# Nanobody substitutions against a Terrabacteria NUDIX hydrolase

The nanobody covered a surface of a Terrabacteria group NUDIX hydrolase where strands, helices and a short loop met the end of the modelled chain. Leucines made much of this patch hydrophobic, with charged side chains and exposed backbone groups alongside them.

Target sequence: MFEGRVVSLRVDEVILTPGGRRARREVVEHPGAVGVVPVTAEGEVVLVRQYRYSVGEPLLEIPAGTIEPGEDPDDTVSRELAEETGYVAGETRRLASLYSSPGFCNEVIHIYLALVDPRPAELPAPDADEHLEVVMMPLDDAVALARSGGFKDAKSTVGILLAAPLLG

Starting nanobody: QVQLVESGGGLVQPGGSLRLSCAASRSIAGSLNAGWYRQAPGKERESVASHSILGRKDYADSVKGRFTISRDNAKNTVYLQMNSLKPEDTAVYYCTTREARGGKESWGQGTQVTVSS

Predicted complex (target, then binder):
């Protein structure tokens, strides 16, 4: 059993049916997350490039973050978008709520589309322990990248592909 | 390019109603925002109403409760229903759209609304 800052590992002994065999099940517990497909008034998607330690490389992704204790996912969207990109979420719509890896993890990722307001002239500095690059691309380019397997994470691929039909 | 043509303006008495139409030359279903601005003589152009692609409607405080924006995507038309008109609503009204794909902003030529007894 392990308890970390973000995840916990639980090991259960279960009784299988039929037959009654005992088995061990390893479960990674996660409080849940949001992912945001932010679209500007100019028709660009706001992405972030960040190093992902668990896979050992920088990835281009939609903004995302863990839901804080007691926080509504709608509030997480606004907070994470501002923290990672400096953009303010305007109108939002939930696109999907998906298990990220249900074979061993109970994380649910809530994926949103956000129509963002114009970026403020003075933006908050990013958190010191988040090294993000903001990357803008036209919506059609993001869709083409998602369709070609150019995003390496599921939430970015799913989010962009679900958002595109809603945007014409 | 989307071309926009406004119509429905004219002279109306205070308390009256007008319905403005903005006909688009092609589909507006993919427009991130469709809206109305107005400009009175000697004043700056101001936003009146907007309608997002997701359905949110926003209004200037001066018209809230009196004006209603709507879209008819089948007719490629944006409407502004103006009720309880006041002399201070007198202005040239402009329609605008911005495409999600391509990011282009388009403006109409404007239609005159005059509220006078």
């Amino acid at each position: 059993m392990f308890e970390g800052r973000v995840v916990s590992l639980r090991v259960d002994e279960v009784i299988l049916t039929p037959g009654g065999r005992r088995a061990r099940r390893e479960v990674v517990e996660h409080p849940g997350a949001v992912g945001v497909v932010p679209v500007t008034a100019e028709g660009e998607v706001v992405l972030v490039r960040q190093y992902r330690y668990s896979v050992g490389e920088p990835l281009l992704e939609i903004p995302a973050g863990t839901i804080e204790p007691g926080e509504d996912p709608d509030d997480t969207v606004s907070r994470e978008l501002a923290e990672e990109t400096g953009y303010v979420a305007g109108e939002t719509r939930r696109l999907a709520s998906l298990y990220s890896s249900p074979g061993f993890c109970n994380e649910v990722i809530h994926i949103y589309l956000a129509l963002v307001d114009p970026r403020p002239a003075e933006l908050p500095a990013p958190d010191a322990d988040e090294h993000l690059e903001v990357v803008m691309m036209p919506l059609d380019d993001a869709v083409a990248l998602a369709r070609s397997g150019g995003f390496k994470d599921a939430k970015s691929t799913v989010g962009i592909l679900l958002a595109a039909p809603l945007l014409g | 390019q989307v071309q926009l043509v406004e119509s429905g303006g004219g002279l109306v008495q205070p308390g009256g109603s007008l319905r403005l139409s903005c006909a688009a030359s092609r589909s507006i279903a993919g427009s991130l925002n469709a809206g109305w601005y107005r400009q009175a003589p000697g004043k700056e152009r101001e936003s009146v109403a907007s309608h997002s692609i997701l359905g949110r409607k926003d209004y200037a405080d001066s018209v809230k409760g009196r004006f209603t924006i709507s879209r008819d995507n089948a007719k490629n038309t944006v409407y502004l229903q103006m009720n309880s008109l006041k002399p201070e609503d007198t202005a040239v009204y402009y329609c605008t759209t911005r495409e999600a794909r391509g990011g282009k902003e388009s403006w109409g030529q404007g239609t005159q609304v005059t509220v006078s007894s």

All structures and outcomes here were computed predictions, and none was confirmed by experiment. Residues are numbered sequentially along each chain, not by an antibody scheme. Each trial was built on and compared with the current lead, initially the starting nanobody.

## Trial 1: G30K

Gly30, in the binder's CDR1, only grazed target Leu167 and Gly168. In the G30K variant, the binder's predicted hold on the target was weaker, and the substitution was dropped. The variant could not be placed reliably on the target, so no contacts were available to explain the loss.

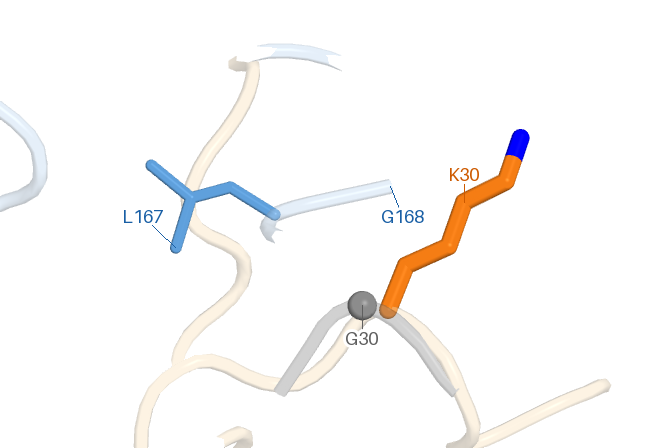
G30K beside target Leu167 and Gly168, with the old side chain in gray, the new one in orange and target residues in blue. Each close-up shows one of several predicted models, with close polar atoms joined by dashes; some don't hold up in repeat predictions, and the text doesn't count them.

## Trial 2: I53V

Binder Ile53, in CDR2, rested against target Leu167. Shortening it to valine greatly weakened predicted binding, and the starting nanobody remained the current lead. No dependable model of the complex emerged, which left the cost of removing one carbon unexplained.

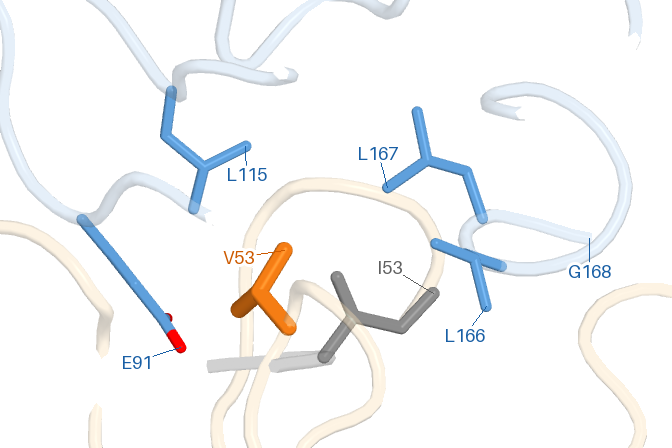
I53V with target Glu91, Leu115, Leu166, Leu167 and Gly168.

## Trial 3: E99M

Glu99, in the binder's CDR3, had no consistent contact with the target. Our calculations indicated that E99M favored complex formation, and the variant became the current lead.

Met99 made no lasting contact either. Elsewhere, binder Ile53 gained packing against target Leu115, while binder Arg98 lost its packing against target Ala41. The benefit may have been indirect, through loop shape or the removal of a negative charge.

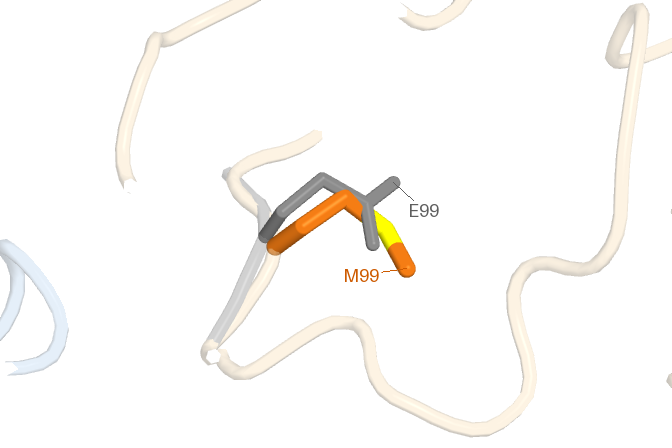
E99M, with no target residue near enough to be drawn.

## Trial 4: R56Q and R98N

Binder Arg56, in CDR2, lay against target Glu91 and formed a backbone hydrogen bond with it, while binder Arg98, in CDR3, hydrogen-bonded to the backbone of target Ala41. Relative to the current lead, R56Q with R98N made the nanobody a far poorer predicted binder, and neither was kept.

Gln56 preserved both contacts with Glu91, but Asn98 hardly reached Ala41. Asparagine may have been too short to keep that hydrogen bond, although the paired change did not isolate the cause.

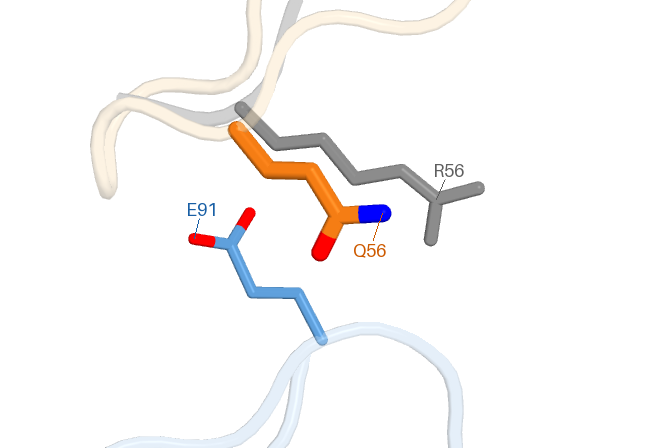
R56Q beside target Glu91.

## Trial 5: S31A

Binder Ser31, in CDR1, made no persistent contact with the target. In the S31A variant, the binder's modelled hold was stronger, and Ala31 joined Met99 in the current lead. Alanine also lacked a steady partner, so the contacts did not explain the gain. Removing the hydroxyl may have altered the loop's preferred shape.

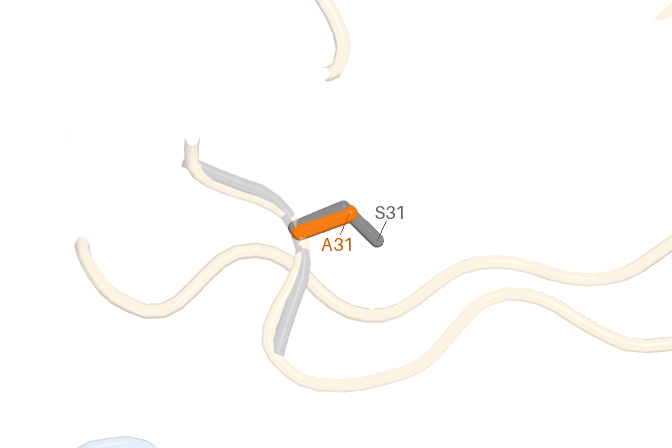
S31A, with no target residue within drawing range.

## Trial 6: R56T

Binder Arg56 still had its packing and backbone hydrogen bond with target Glu91. Placing threonine at this CDR2 position weakened predicted binding, so arginine stayed.

Thr56 hydrogen-bonded to Glu91 but lacked the earlier packing and backbone bond, while binder Arg98 regained packing against target Ala41. A short, branched side chain probably lay along the glutamate less well than arginine, and it offered no opposite charge.

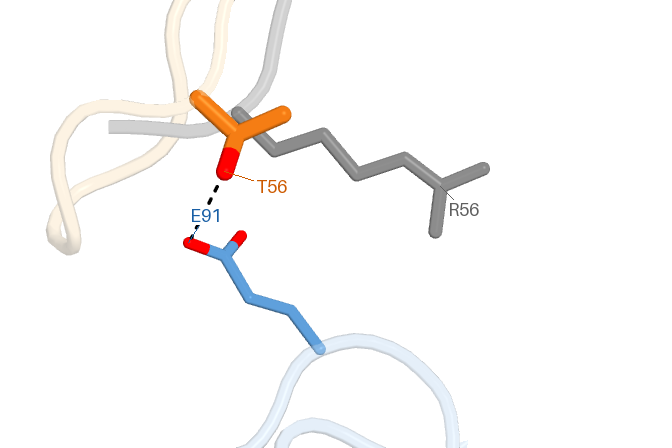
R56T next to target Glu91.

## Trial 7: I53V

In the current lead, which now carried Ala31 and Met99, binder Ile53 touched both Leu115 and Leu167 of the target. Our calculations indicated that I53V was roughly neutral toward complex formation, and the lead did not change.

Val53 reached both leucines, though binder Arg101 lost its hydrogen bond to the backbone of target Ala164. The smaller hydrophobic side chain apparently sufficed here. The contrast with trial 2 suggested that its effect depended on the other loops.

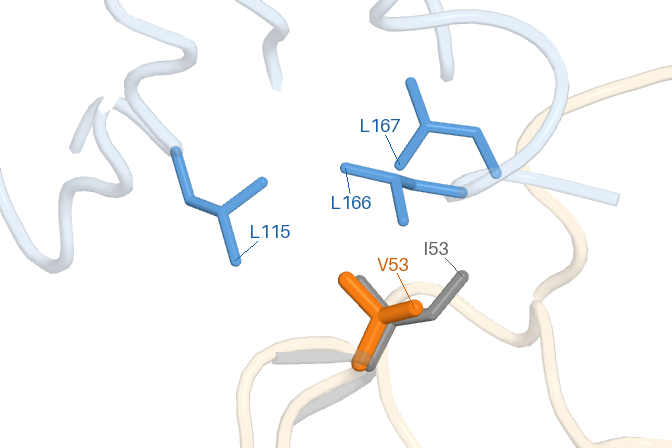
I53V among target Leu115, Leu166 and Leu167.

## Trial 8: G30K and I53V

Binder Gly30 lightly brushed target Leu167 and Gly168, and binder Ile53 sat against target Leu115 and Leu167. Relative to the current lead, G30K with I53V made the nanobody a better predicted binder, and both substitutions were carried forward.

Lys30 lay along target Pro165, Leu166 and Leu167, hydrogen-bonded to the Pro165 backbone and formed a main-chain hydrogen bond with Gly168. Val53 kept only Leu115. In the binder's CDR3, Met99 now touched Gly168, and Ala100 and Arg101 bonded to it backbone to backbone. Arg101 gave up its earlier bond to that residue, and binder Leu32 lost contact with target Val39.

Since I53V alone had been neutral, lysine probably supplied the gain by helping to enclose the target's chain end. Given trial 1, it seemed to need Val53, the earlier substitutions, or both.

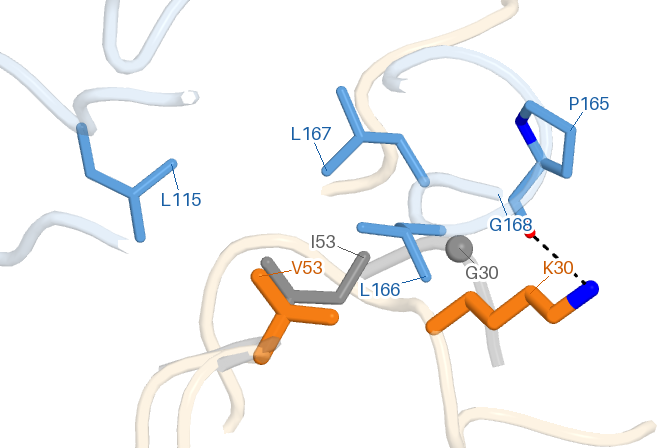
G30K and I53V with target Leu115 and Pro165 through Gly168.

## Trial 9: R101N

Binder Arg101, in CDR3, formed a salt bridge with target Asp140 and packed against Leu139, Asp140, Ala164 and Gly168. It also hydrogen-bonded to the target backbone at Ala164, Leu167 and Gly168. In the R101N variant, the binder's predicted hold was much weaker, and arginine was retained.

Asn101 only skimmed Asp140 and Gly168, and binder Lys30, Met99 and Ala100 all lost contacts with Gly168. Arginine's length and charge probably anchored the surrounding network in a way that a short, neutral amide could not.

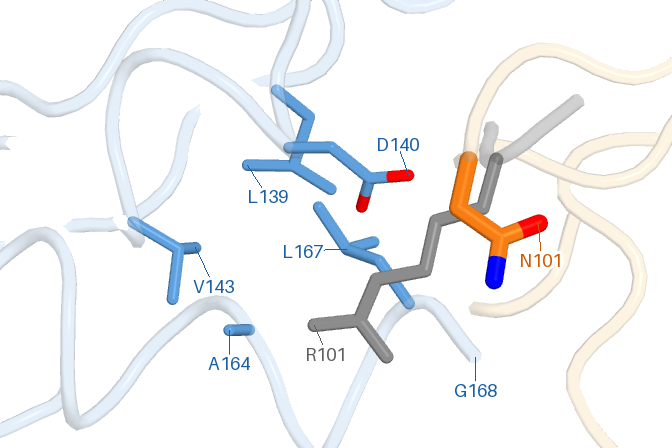
R101N with target Leu139, Asp140, Val143, Ala164, Leu167 and Gly168.

## Trial 10: A100I

Binder Ala100 shared a main-chain hydrogen bond with target Gly168. Enlarging this CDR3 residue to isoleucine weakened computed binding, and the current lead stood.

Ile100 kept the bond and added packing against target Val39 and Leu167, while binder Leu32 reached target Leu115. However, binder Arg101 lost its hydrogen bond to target Ala164. The extra bulk may have displaced the loop at a cost that the new hydrophobic contacts did not repay.

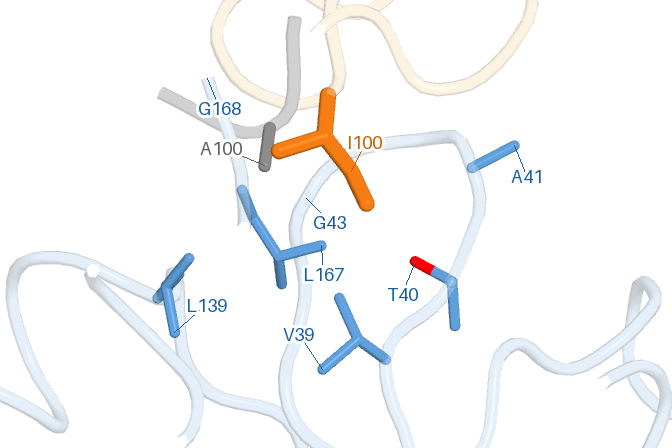
A100I with target residues including Val39, Ala41, Leu167 and Gly168.

## Trial 11: L32Y and R56P

Binder Leu32, in CDR1, rested on target Ala41, and binder Arg56 engaged target Glu91. Our calculations indicated that L32Y with R56P strongly disfavored complex formation, and the pair was discarded.

No reliable binding arrangement was found. Tyrosine could have crowded the interface, and proline, which lacks a backbone amide hydrogen, could have disrupted bonding in CDR2. Their effects could not be separated.

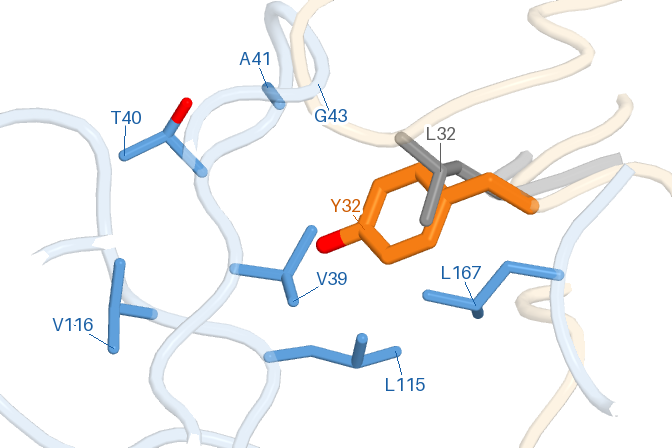
L32Y laid onto the earlier design's pose, near target Val39, Ala41, Leu115 and Leu167.

## Trial 12: K30I

Binder Lys30 ran along target Pro165 through Leu167, with hydrogen bonds to Pro165 and Gly168. Relative to the current lead, K30I made the nanobody a much poorer predicted binder, so lysine stayed.

The variant's position on the target was too uncertain to assign contacts. Branched, nonpolar isoleucine presumably could not replace a flexible chain tipped with a hydrogen bond donor.

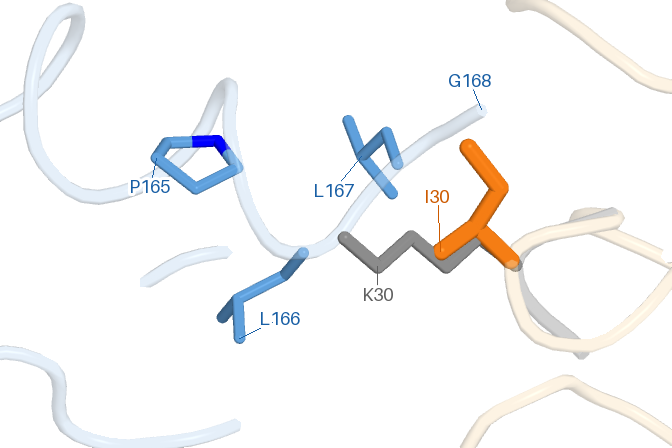
K30I superimposed on the earlier design's pose, beside target Pro165 through Gly168.

## Trial 13: K30P and L54F

Binder Lys30 contacted the target's last four residues, while binder Leu54, in CDR2, nestled among target Glu91, Thr92, Arg93, Leu113 and Leu115. In the variant carrying K30P and L54F, the modelled hold on the target was far weaker, and neither substitution was adopted.

Pro30 touched Leu167 and Gly168 without hydrogen bonds. Phe54 kept all its neighbors except Thr92 and made a backbone hydrogen bond to Arg93. Binder Met99 and Ala100 lost their Gly168 contacts, and Arg101 no longer packed against target Asp140. This pattern pointed toward proline, but neither substitution was tested alone.

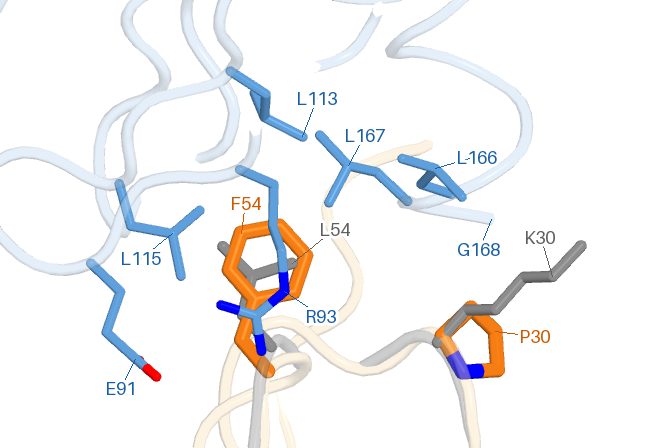
L54F and K30P with target Glu91, Arg93, Leu113, Leu115 and Leu166 through Gly168.

## Trial 14: M99R

Binder Met99 lay against target Gly168. Introducing arginine at this CDR3 position sharply weakened predicted binding, and methionine was kept.

Arg99 still touched Gly168, and binder Arg98 gained contact with target Glu42, so the contacts did not account for the drop. Methionine had now outperformed both glutamate and arginine, suggesting a preference for an uncharged side chain.

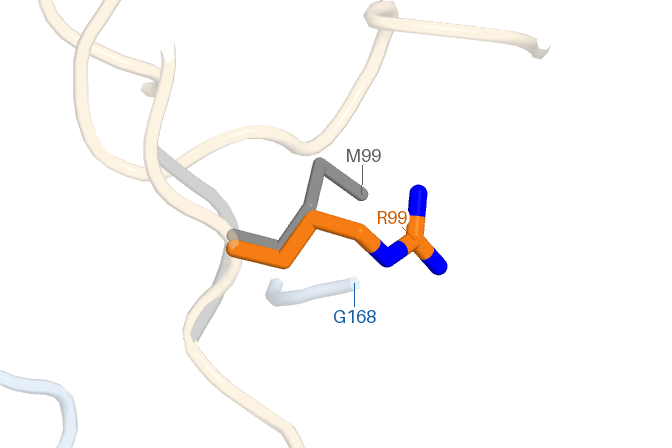
M99R beside target Gly168.

## Trial 15: S52D and V53A

In the binder's CDR2, Ser52 hydrogen-bonded to target Glu91 and Val53 leaned on target Leu115. Our calculations indicated that S52D with V53A heavily disfavored complex formation, leaving the current lead in place.

Asp52 touched Leu115 instead of bonding to Glu91, and Ala53 scarcely reached the target's leucines. Binder Arg56 and Arg101 lost hydrogen bonds to target Glu91 and Ala164, respectively. Repulsion between the two carboxylates and reduced hydrophobic packing were both plausible causes.

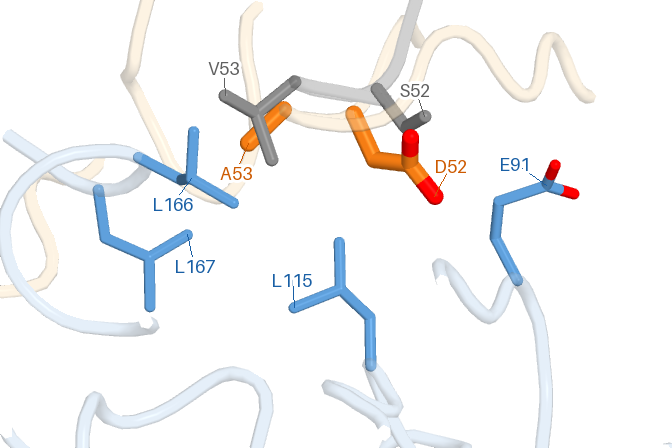
V53A and S52D with target Glu91, Leu115, Leu166 and Leu167.

## Trial 16: A100L

Binder Ala100 met the target through its main-chain hydrogen bond with Gly168. Relative to the current lead, A100L made the nanobody a far poorer binder in the prediction, and alanine remained.

Leu100 pressed against target Val39, Gly43 and Leu167 but lost the Gly168 bond. Binder Lys30 and Leu32 gained packing against target Gly168 and Leu115, respectively, while binder Arg101 again lost its bond to Ala164. As with isoleucine, added bulk seemed to disturb the hydrogen bonds of CDR3.

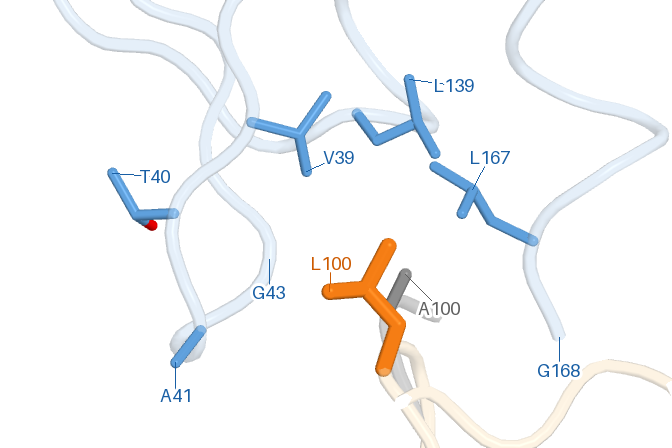
A100L with target residues including Val39, Gly43, Leu167 and Gly168.

## The final design: G30K, S31A, I53V and E99M

The best design was the lead from trial 8. Its predicted binding was far better than that of the starting nanobody, although confidence in the modelled interface was only moderate.

Final nanobody: QVQLVESGGGLVQPGGSLRLSCAASRSIAKALNAGWYRQAPGKERESVASHSVLGRKDYADSVKGRFTISRDNAKNTVYLQMNSLKPEDTAVYYCTTRMARGGKESWGQGTQVTVSS

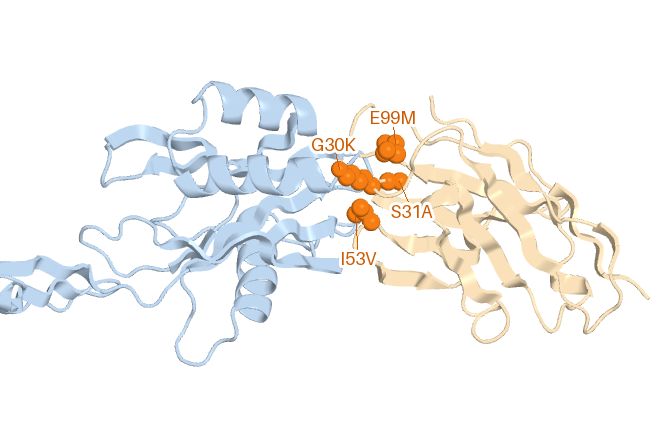
The whole final complex, with the target in pale blue, the binder in pale orange and side chains that differ from the start as orange spheres.

## What this target wants from a binder

The predictions favored a binder that surrounded the target's chain end, Pro165 through Gly168, with hydrogen bonds. Long, positive side chains suited this role: binder Arg101 also paired with target Asp140, while Lys30 helped in the design carrying Ala31, Val53 and Met99 but not in the starting one. Nearby, the models preferred small alanine at binder position 100, uncharged methionine at 99 and alanine over serine at 31.

On the target's strands, the favored design placed hydrophobic Val53 and Leu54 against target Leu115, with Ser52, Arg56 and the Gly55 backbone hydrogen-bonding to target Glu91. Binder Leu32 and Arg98 covered target Ala41.

The predictions argued against asparagine at binder position 101, threonine at 56, isoleucine at 30, charge at 99 and bulk at 100, even where that bulk added contacts. Prolines at 30 or 56, aromatics at 32 or 54, aspartate at 52, alanine at 53, glutamine at 56 and asparagine at 98 appeared only in unfavorable pairs, so their individual costs remained uncertain.